Antibody Fv variants against phosphoribosyl-AMP cyclohydrolase

The target is phosphoribosyl-AMP cyclohydrolase from Pyrobaculum calidifontis: MDAVPLATPEEAWRIAKSLNYRHIGGTVVAVVQDVETGEVLMVGHMDPVAVVLTLTTGLAHYYSTSRKRIWLKGETSGHYQIVKEFRTDCDGDAVVLKVVQIGAACHTGARSCFSSPASFKIRLNRDA

The starting Fv is: VH: EVTLKESGPALVKPTQTLTLTCTFSGFSPTTKRMDAGWIRQPPGKALEWLANIIVLDVKHYNPSLKNRLTISKDTSKNQVVLTMTNMDPVDTATYYCARLLDYPLYVWGQGTMVTVSS VL: DIQMTQSPSSLSASVGDRVTITCLASEDIFDYLAWYQQKPGKAPKLLIYAADKLQSGVPSRFSGSGSGTDYTLTISSLQPEDFATYYCQQYVYLPYTFGGGTKVEIK

Folding the sequences together gives this model.
Amino acid sequence: MDAVPLATPEEAWRIAKSLNYRHIGGTVVAVVQDVETGEVLMVGHMDPVAVVLTLTTGLAHYYSTSRKRIWLKGETSGHYQIVKEFRTDCDGDAVVLKVVQIGAACHTGARSCFSSPASFKIRLNRDA
Amino acid sequence: EVTLKESGPALVKPTQTLTLTCTFSGFSPTTKRMDAGWIRQPPGKALEWLANIIVLDVKHYNPSLKNRLTISKDTSKNQVVLTMTNMDPVDTATYYCARLLDYPLYVWGQGTMVTVSS
Amino acid sequence: DIQMTQSPSSLSASVGDRVTITCLASEDIFDYLAWYQQKPGKAPKLLIYAADKLQSGVPSRFSGSGSGTDYTLTISSLQPEDFATYYCQQYVYLPYTFGGGTKVEIK
């Protein structure tokens, strides 16, 4: 499946500059979902350049707050995320990416970081 | 260690099309990523970025040269190819290919000098 | 296009000197700034990326600093192998643009 740009460079910068980068490292939060299943795959951070590169390439790019640099998701593993939808939240400090996930989203090898072997799942007791 | 080598003609006549090939070697057996950019440097002048190609055939071009440039890759030959149409003497330069990882140019080829003259 | 203004265009220095080269971007480039070293007849070599991150294998006497529009490459104690031309590059706005270069020569 091929990646297709979601925006021209000019439109991508207009969108990026409209966002509120108030989180660590001058970023917005990105919630990443499988486009077919709706499963939440991971959460990442995006600075303005990560937003523009994501929109102009159709490939998810994130900002590493620990390494203070941009990275292309899948750059080492080949587990790219082909972006099909980009949505902003109401106050512009978070986005949703709906993606075709190639391979595993998590560095542990799990499809989703929220279904890895180390994750907890706790459910509300509905009879309480 | 990944290395890059440019190849192509040393002399091109005005109006002709230049084709340059960047050949990658030294890939790790586990991954074979051929993200590359082309940059030129006229004699004694600054560097000018021309084009990038990354995974899944995603491309960016210098807007001032967009109608003259085509970048492609052939993973079976470990090659990235740049085509530049309608060459002019002002296009005389050393042409470099460089491997890009997250957009800085990490590893450069040695460059190939292209002279455009009648 | 983003203009990258490098200064000085040339300088003369002695071995052991502290050398400072500046790069001014015409707009905020969000620290997406690289520094390259180029010796005559050779391809550029990446020294610094992301404004202040040292590329693997580059001596620690090289450092980068700055933010927004103003960036600096510093060589803390110049060595004989450091006589070269240095270029900055922004990699955020298309077209990606380079500074005009700073030639560092033996005094």

The site combines a helical face, including target P9, W13, K17, V49 and L53, with strands and loops carrying L59, H61, E75, Y80 and I82. At the outset, VL sits against target W13 and V49, VH CDR-H2 covers target L59, Y80 and I82, and VH CDR-H3 reaches target L53 and H61. Numbering is sequential along each chain.

All structures and binding effects here are model predictions, and experiments might show something different. Each step is made on, and compared with, the best design so far, called the baseline.

Step 1. VH D57->N / VL Y93->I is predicted to strengthen binding, and both substitutions enter the baseline. The aspartate has no stable partner, whereas the asparagine hydrogen-bonds to target D2, and neighbouring VH L56 gains a backbone hydrogen bond with target A3. Removing a negative charge near D2 plausibly lets this loop settle. VL I93 keeps the tyrosine's contact with target W13, and the two contributions cannot be separated.

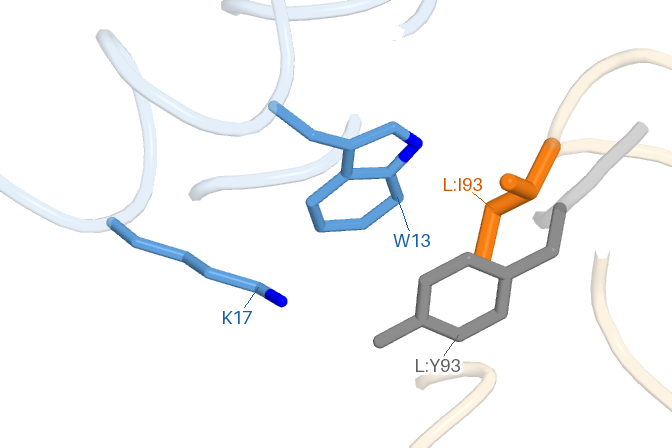
VL Y93->I beside target W13 and K17, with the old side chain gray, the new one orange and target residues blue. Only one of the repeated predictions is pictured each time, with dashes for its possible hydrogen bonds; a bond that most other predictions lack is treated as absent in the text.

Step 2. With VL E27->Q, predicted binding is improved, and the glutamine is kept. A salt bridge to target K17 gives way to a glancing contact, which hardly explains a gain. The benefit may lie in small shifts elsewhere: VH I54 now meets target T57, VH L56 meets target D2, and VL L94 meets target P9.

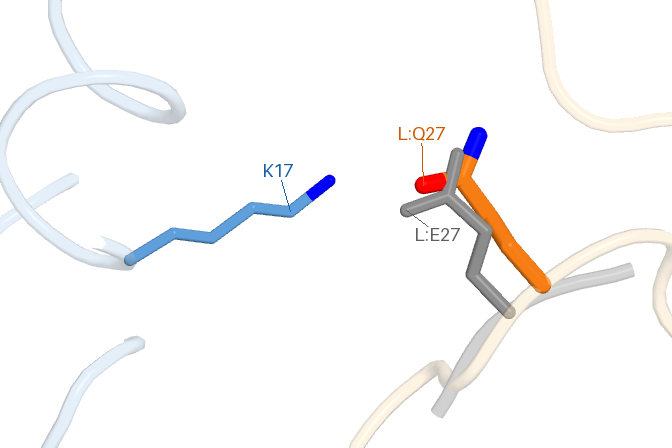
VL E27->Q next to target K17.

Step 3. VL F30->N / V92->W is predicted to weaken binding greatly, so the baseline stands. The original residues both lie against target W13 and V49, with VL F30 also reaching target P48. The variant cannot be placed reliably. Stripping an aromatic ring from this hydrophobic patch could be responsible, as could crowding it with tryptophan.

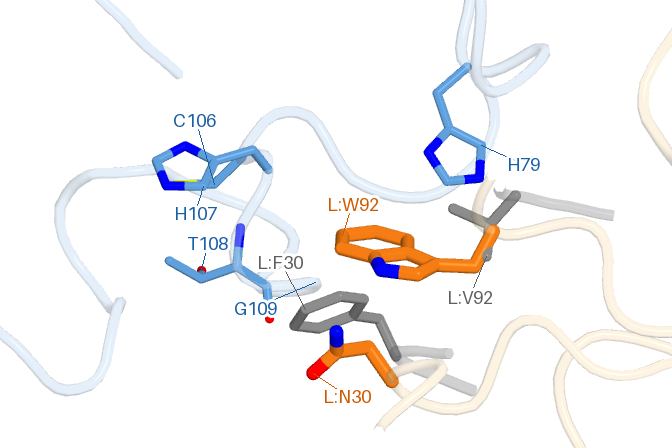
VL F30->N / V92->W, with the old binder laid onto the new pose and target H79, C106, H107, T108 and G109 drawn.

Step 4. VL Q27->E / L94->P leaves predicted binding essentially unchanged, and neither is adopted. Glutamate restores the salt bridge to target K17 and hydrogen-bonds to target W13, while proline touches target P9 as leucine does. Meanwhile VH R33 loses its hydrogen bond to the backbone of target E75, so gains and losses may cancel.

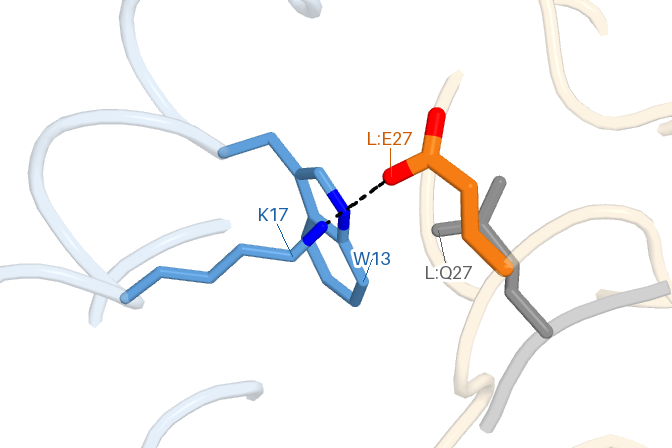
VL Q27->E with target W13 and K17.

Step 5. For VH L56->Y / VL Y32->L, the predicted effect is strongly negative, and the pair is dropped. In the baseline, VH L56 nestles among target D2, A3, L59, Y80 and I82, and VL Y32 rests on target V49 and I70. No dependable pose emerges for the variant. Tyrosine may be too large for the leucine's niche, though the lost VL ring could also matter.

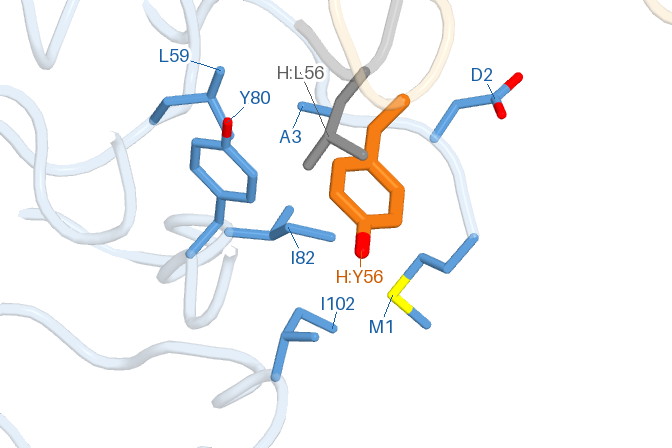
VH L56->Y among target M1, D2, A3, L59, Y80, I82 and I102.

Step 6. VL Y32->R / L94->P is expected to help, and both join the baseline. Arginine keeps the contact with target V49 but gives up I70, and proline stays on target P9. Elsewhere, VL Q27 gains packing and a hydrogen bond with target W13, while VH D102 loses its salt bridge to target R69. Proline might stiffen CDR-L3, and arginine might suit nearby target D47, but the contacts establish neither idea.

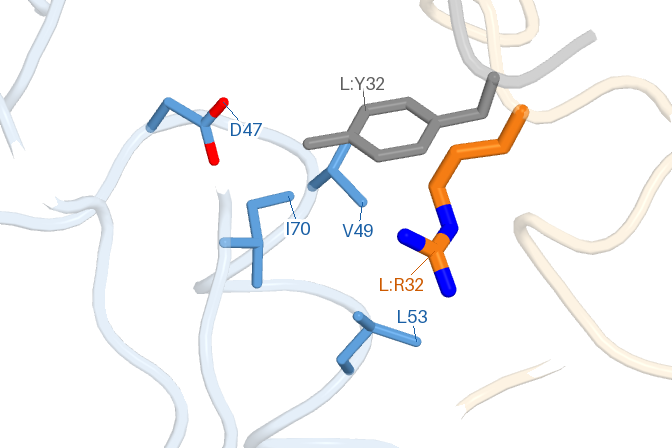
VL Y32->R with target D47, V49, L53 and I70.

Step 7. Predicted binding is slightly reduced by VH Y106->S / VL Q27->E, so the baseline holds. Glutamate stays against target W13, trading the hydrogen bond there for a salt bridge to target K17. Neither residue at VH 106 makes a lasting contact with the target, so any effect from that position is presumably indirect.

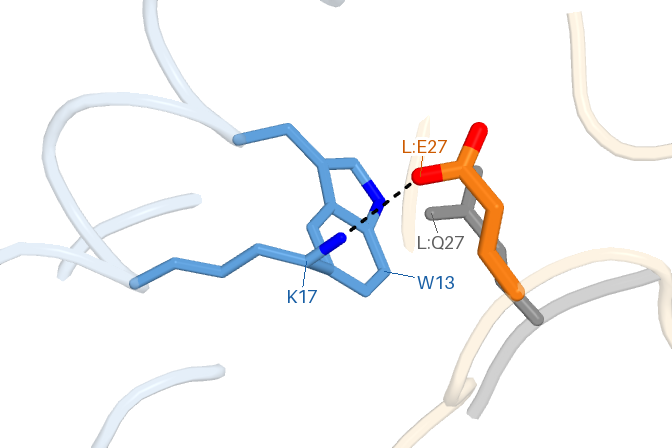
VL Q27->E alongside target W13 and K17.

Step 8. VH D102->T is predicted to weaken binding and is set aside. Locally the exchange looks attractive, since a close approach of like charges with target E75 becomes a hydrogen bond. However, VL Q27 loses its packing against target W13, and VL R32 its contact with target V49. The local repair may come at the expense of the fit on the helical face.

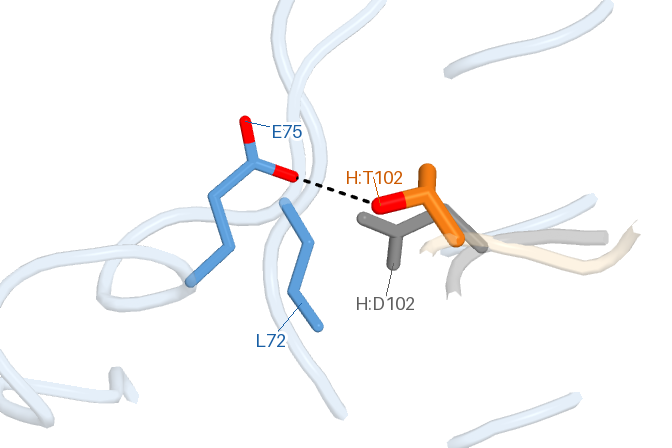
VH D102->T near target L72 and E75.

Step 9. VH L56->I / H60->N is expected to hurt badly and is not kept. The baseline leucine contacts target D2, Y80, I82 and I102 and pairs its backbone with target A3, while the histidine hydrogen-bonds to the backbone of target T56. The variant's placement is too uncertain to interpret. Altered branching at one position and a shorter reach at the other may loosen both holds of CDR-H2 at once.

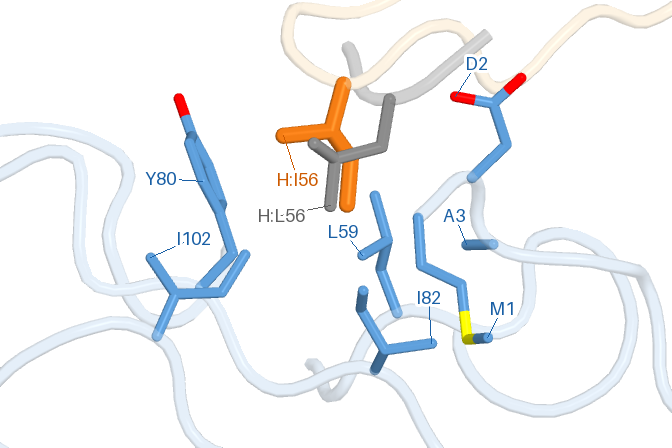
VH L56->I with target M1, D2, A3, L59, Y80, I82 and I102.

Step 10. With VL Q27->E alone, predicted binding is about the same, and glutamine stays. Glutamate retains both the packing and the hydrogen bond with target W13 and adds the salt bridge to target K17. Such a bridge may barely repay the cost of shedding water. This result also points to VH Y106->S as the likelier source of the small loss in step 7.

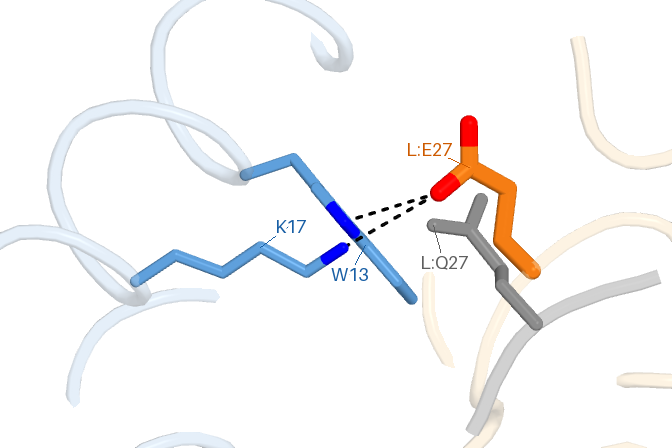
VL Q27->E shown with target W13 and K17.

Step 11. The predicted effect of VL D28->V / R32->W is roughly neutral, and the baseline is retained. Either residue at VL 28 only grazes target W13. Tryptophan spreads over target V49, L53 and I70, where arginine touches just V49, yet the broader coverage brings the pair no net advantage.

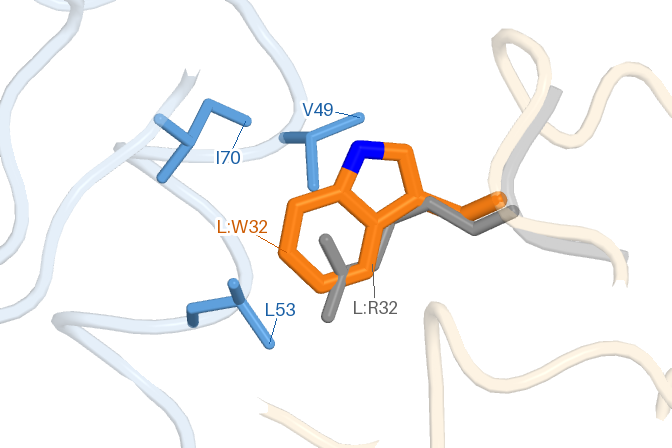
VL R32->W against target V49, L53 and I70.

Step 12. VH P104->Y / VL Q27->E is predicted to strengthen binding, and both are carried forward. Glutamate again lies on target W13 and pairs with target K17. Because it is neutral alone on this same baseline, the gain probably depends on the tyrosine. Neither residue at VH 104 steadily touches the target, but replacing proline may reshape CDR-H3: VH Y103 gains a hydrogen bond to target H61, and VH D102 no longer sits close to target E75.

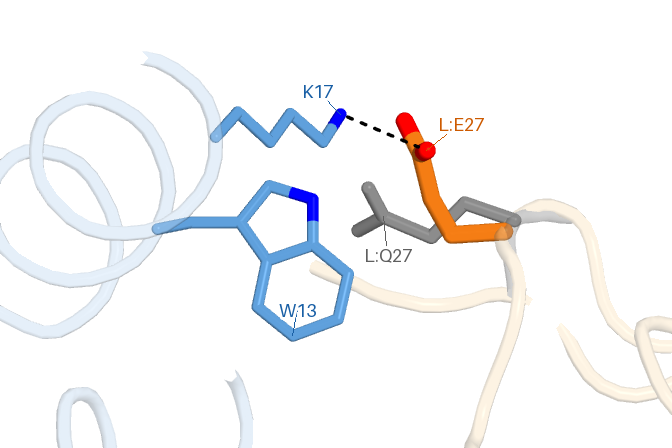
VL Q27->E beside target W13 and K17.

Step 13. For VH R33->I / N57->Q, the predicted effect is negative, and neither is taken up. Arginine brushes target L72, E75 and Y80, whereas isoleucine finds no regular partner. Glutamine still touches target D2 but lacks the asparagine's hydrogen bond, and VH L56 loses contact with target D2 and I102. The longer amide may fit poorly, although losing the arginine could contribute too.

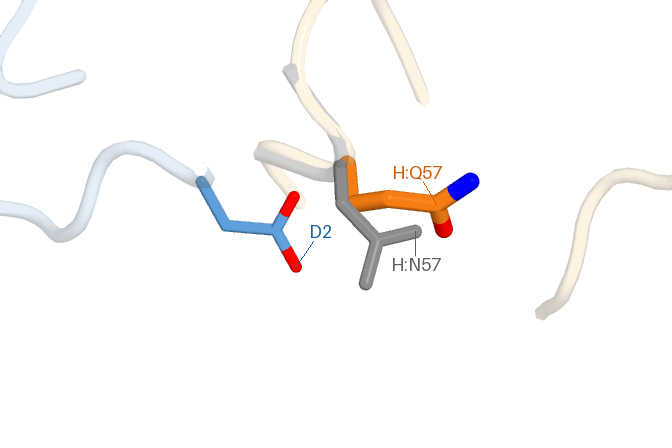
VH N57->Q next to target D2.

Step 14. VH V55->M / VL P94->F reduces predicted binding, leaving the baseline in place. Methionine extends beyond the valine's contact with target Y80 to target L59 and L72, and phenylalanine meets target P9 and T56 just as proline does. VH L56, however, slips off target D2. Extra bulk at either position may push its neighbours out of register.

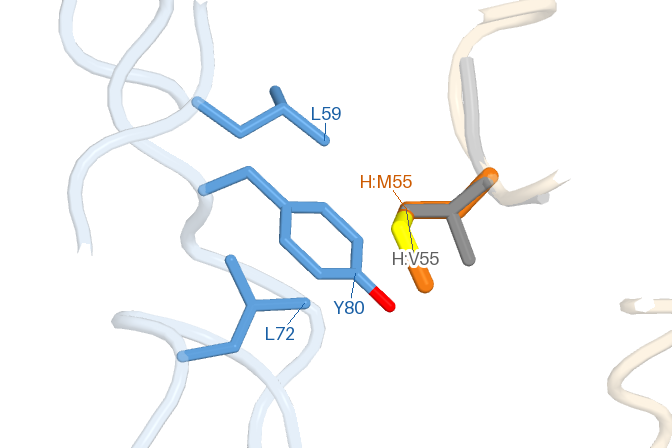
VH V55->M with target L59, L72 and Y80.

Step 15. After VH V55->I / VL P94->L, predicted binding is practically unchanged, and the pair is not adopted. Isoleucine sits on target Y80 like valine, and leucine keeps target P9 while letting go of T56. Some packing by VL F30 and I93 is lost without evident net cost. These positions seem to tolerate modest aliphatic exchanges better than the larger pair in step 14.

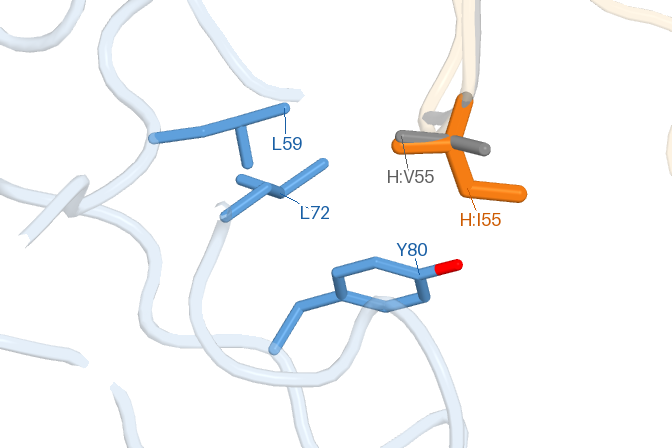
VH V55->I with target L59, L72 and Y80.

Step 16. VH L56->I / VL F30->W is expected to hurt, and the baseline stays. Isoleucine preserves the backbone hydrogen bond with target A3 and packs against that residue, but no longer reaches target I102, and VH N57 loses its hydrogen bond to target D2. Tryptophan covers target W13, P48 and V49, as phenylalanine does. Together with step 9, this casts suspicion on the beta-branched isoleucine, though it is not tested alone.

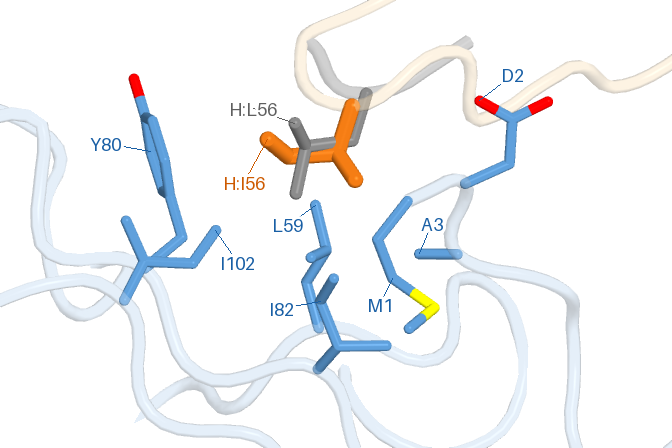
VH L56->I amid target M1, D2, A3, L59, Y80, I82 and I102.

Step 17. VH H60->S / VL R32->Q is predicted to weaken binding and is not retained. Serine loses the histidine's hydrogen bond to the backbone of target T56, probably for lack of reach, while glutamine keeps the contact with target V49. VH L56 also comes off target D2, and VH N57 loses its hydrogen bond there. A looser CDR-H2 is a reasonable reading, but the lost VL charge cannot be excluded.

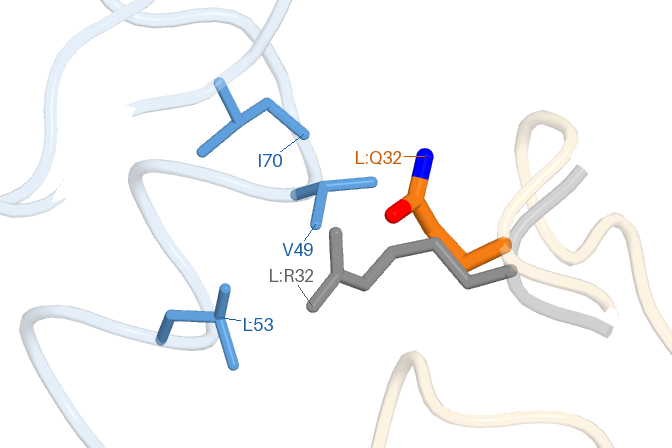
VL R32->Q near target V49, L53 and I70.

The best design is the one from step 12, whose predicted binding is far stronger than that of the starting Fv. It carries VH D57->N / P104->Y and VL Y32->R / Y93->I / L94->P, with VL 27 back at its starting glutamate, and its interface is modelled with confidence.

Its sequence is: VH: EVTLKESGPALVKPTQTLTLTCTFSGFSPTTKRMDAGWIRQPPGKALEWLANIIVLNVKHYNPSLKNRLTISKDTSKNQVVLTMTNMDPVDTATYYCARLLDYYLYVWGQGTMVTVSS VL: DIQMTQSPSSLSASVGDRVTITCLASEDIFDRLAWYQQKPGKAPKLLIYAADKLQSGVPSRFSGSGSGTDYTLTISSLQPEDFATYYCQQYVIPPYTFGGGTKVEIK

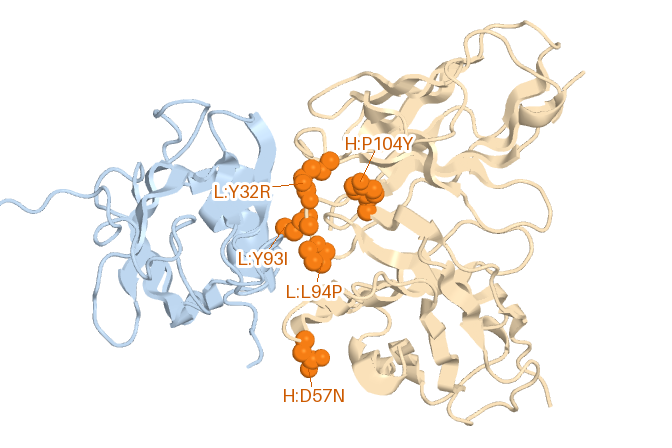
The whole final complex, with the target pale blue, the binder pale orange and side chains that differ from the start as orange spheres.

The predictions favor a binder that covers two hydrophobic patches with closely fitted side chains. On the helical face, an aromatic VL F30 and compact V92, I93 and P94 together cover target P9, W13, P48, V49 and V52. On the other patch, aliphatic VH V55, L56 and V58 cover target L59, Y80, I82 and I102, with the leucine's backbone bonded to target A3. Every variant replacing VH L56 or VL F30 has weaker predicted binding, although each also carries a second substitution.

Around these patches, the favored polar groups are those with suitable reach: VH N57 to target D2, VH H60 to the backbone of target T56, and VH Y103 to target H61. Tyrosine at VH 104 appears to help indirectly, and aspartate is preferred to threonine at VH 102. There is more latitude at VL 27, where glutamine's advantage over glutamate depends on the background, and apparently at VL 32.

The predictions argue against combinations that crowd either patch with larger side chains, make its hydrophobic partners polar, or shorten VH H60. An added salt bridge, hydrogen bond or wider contact is not in itself enough to improve predicted binding, so each is best judged by what happens across the rest of the interface.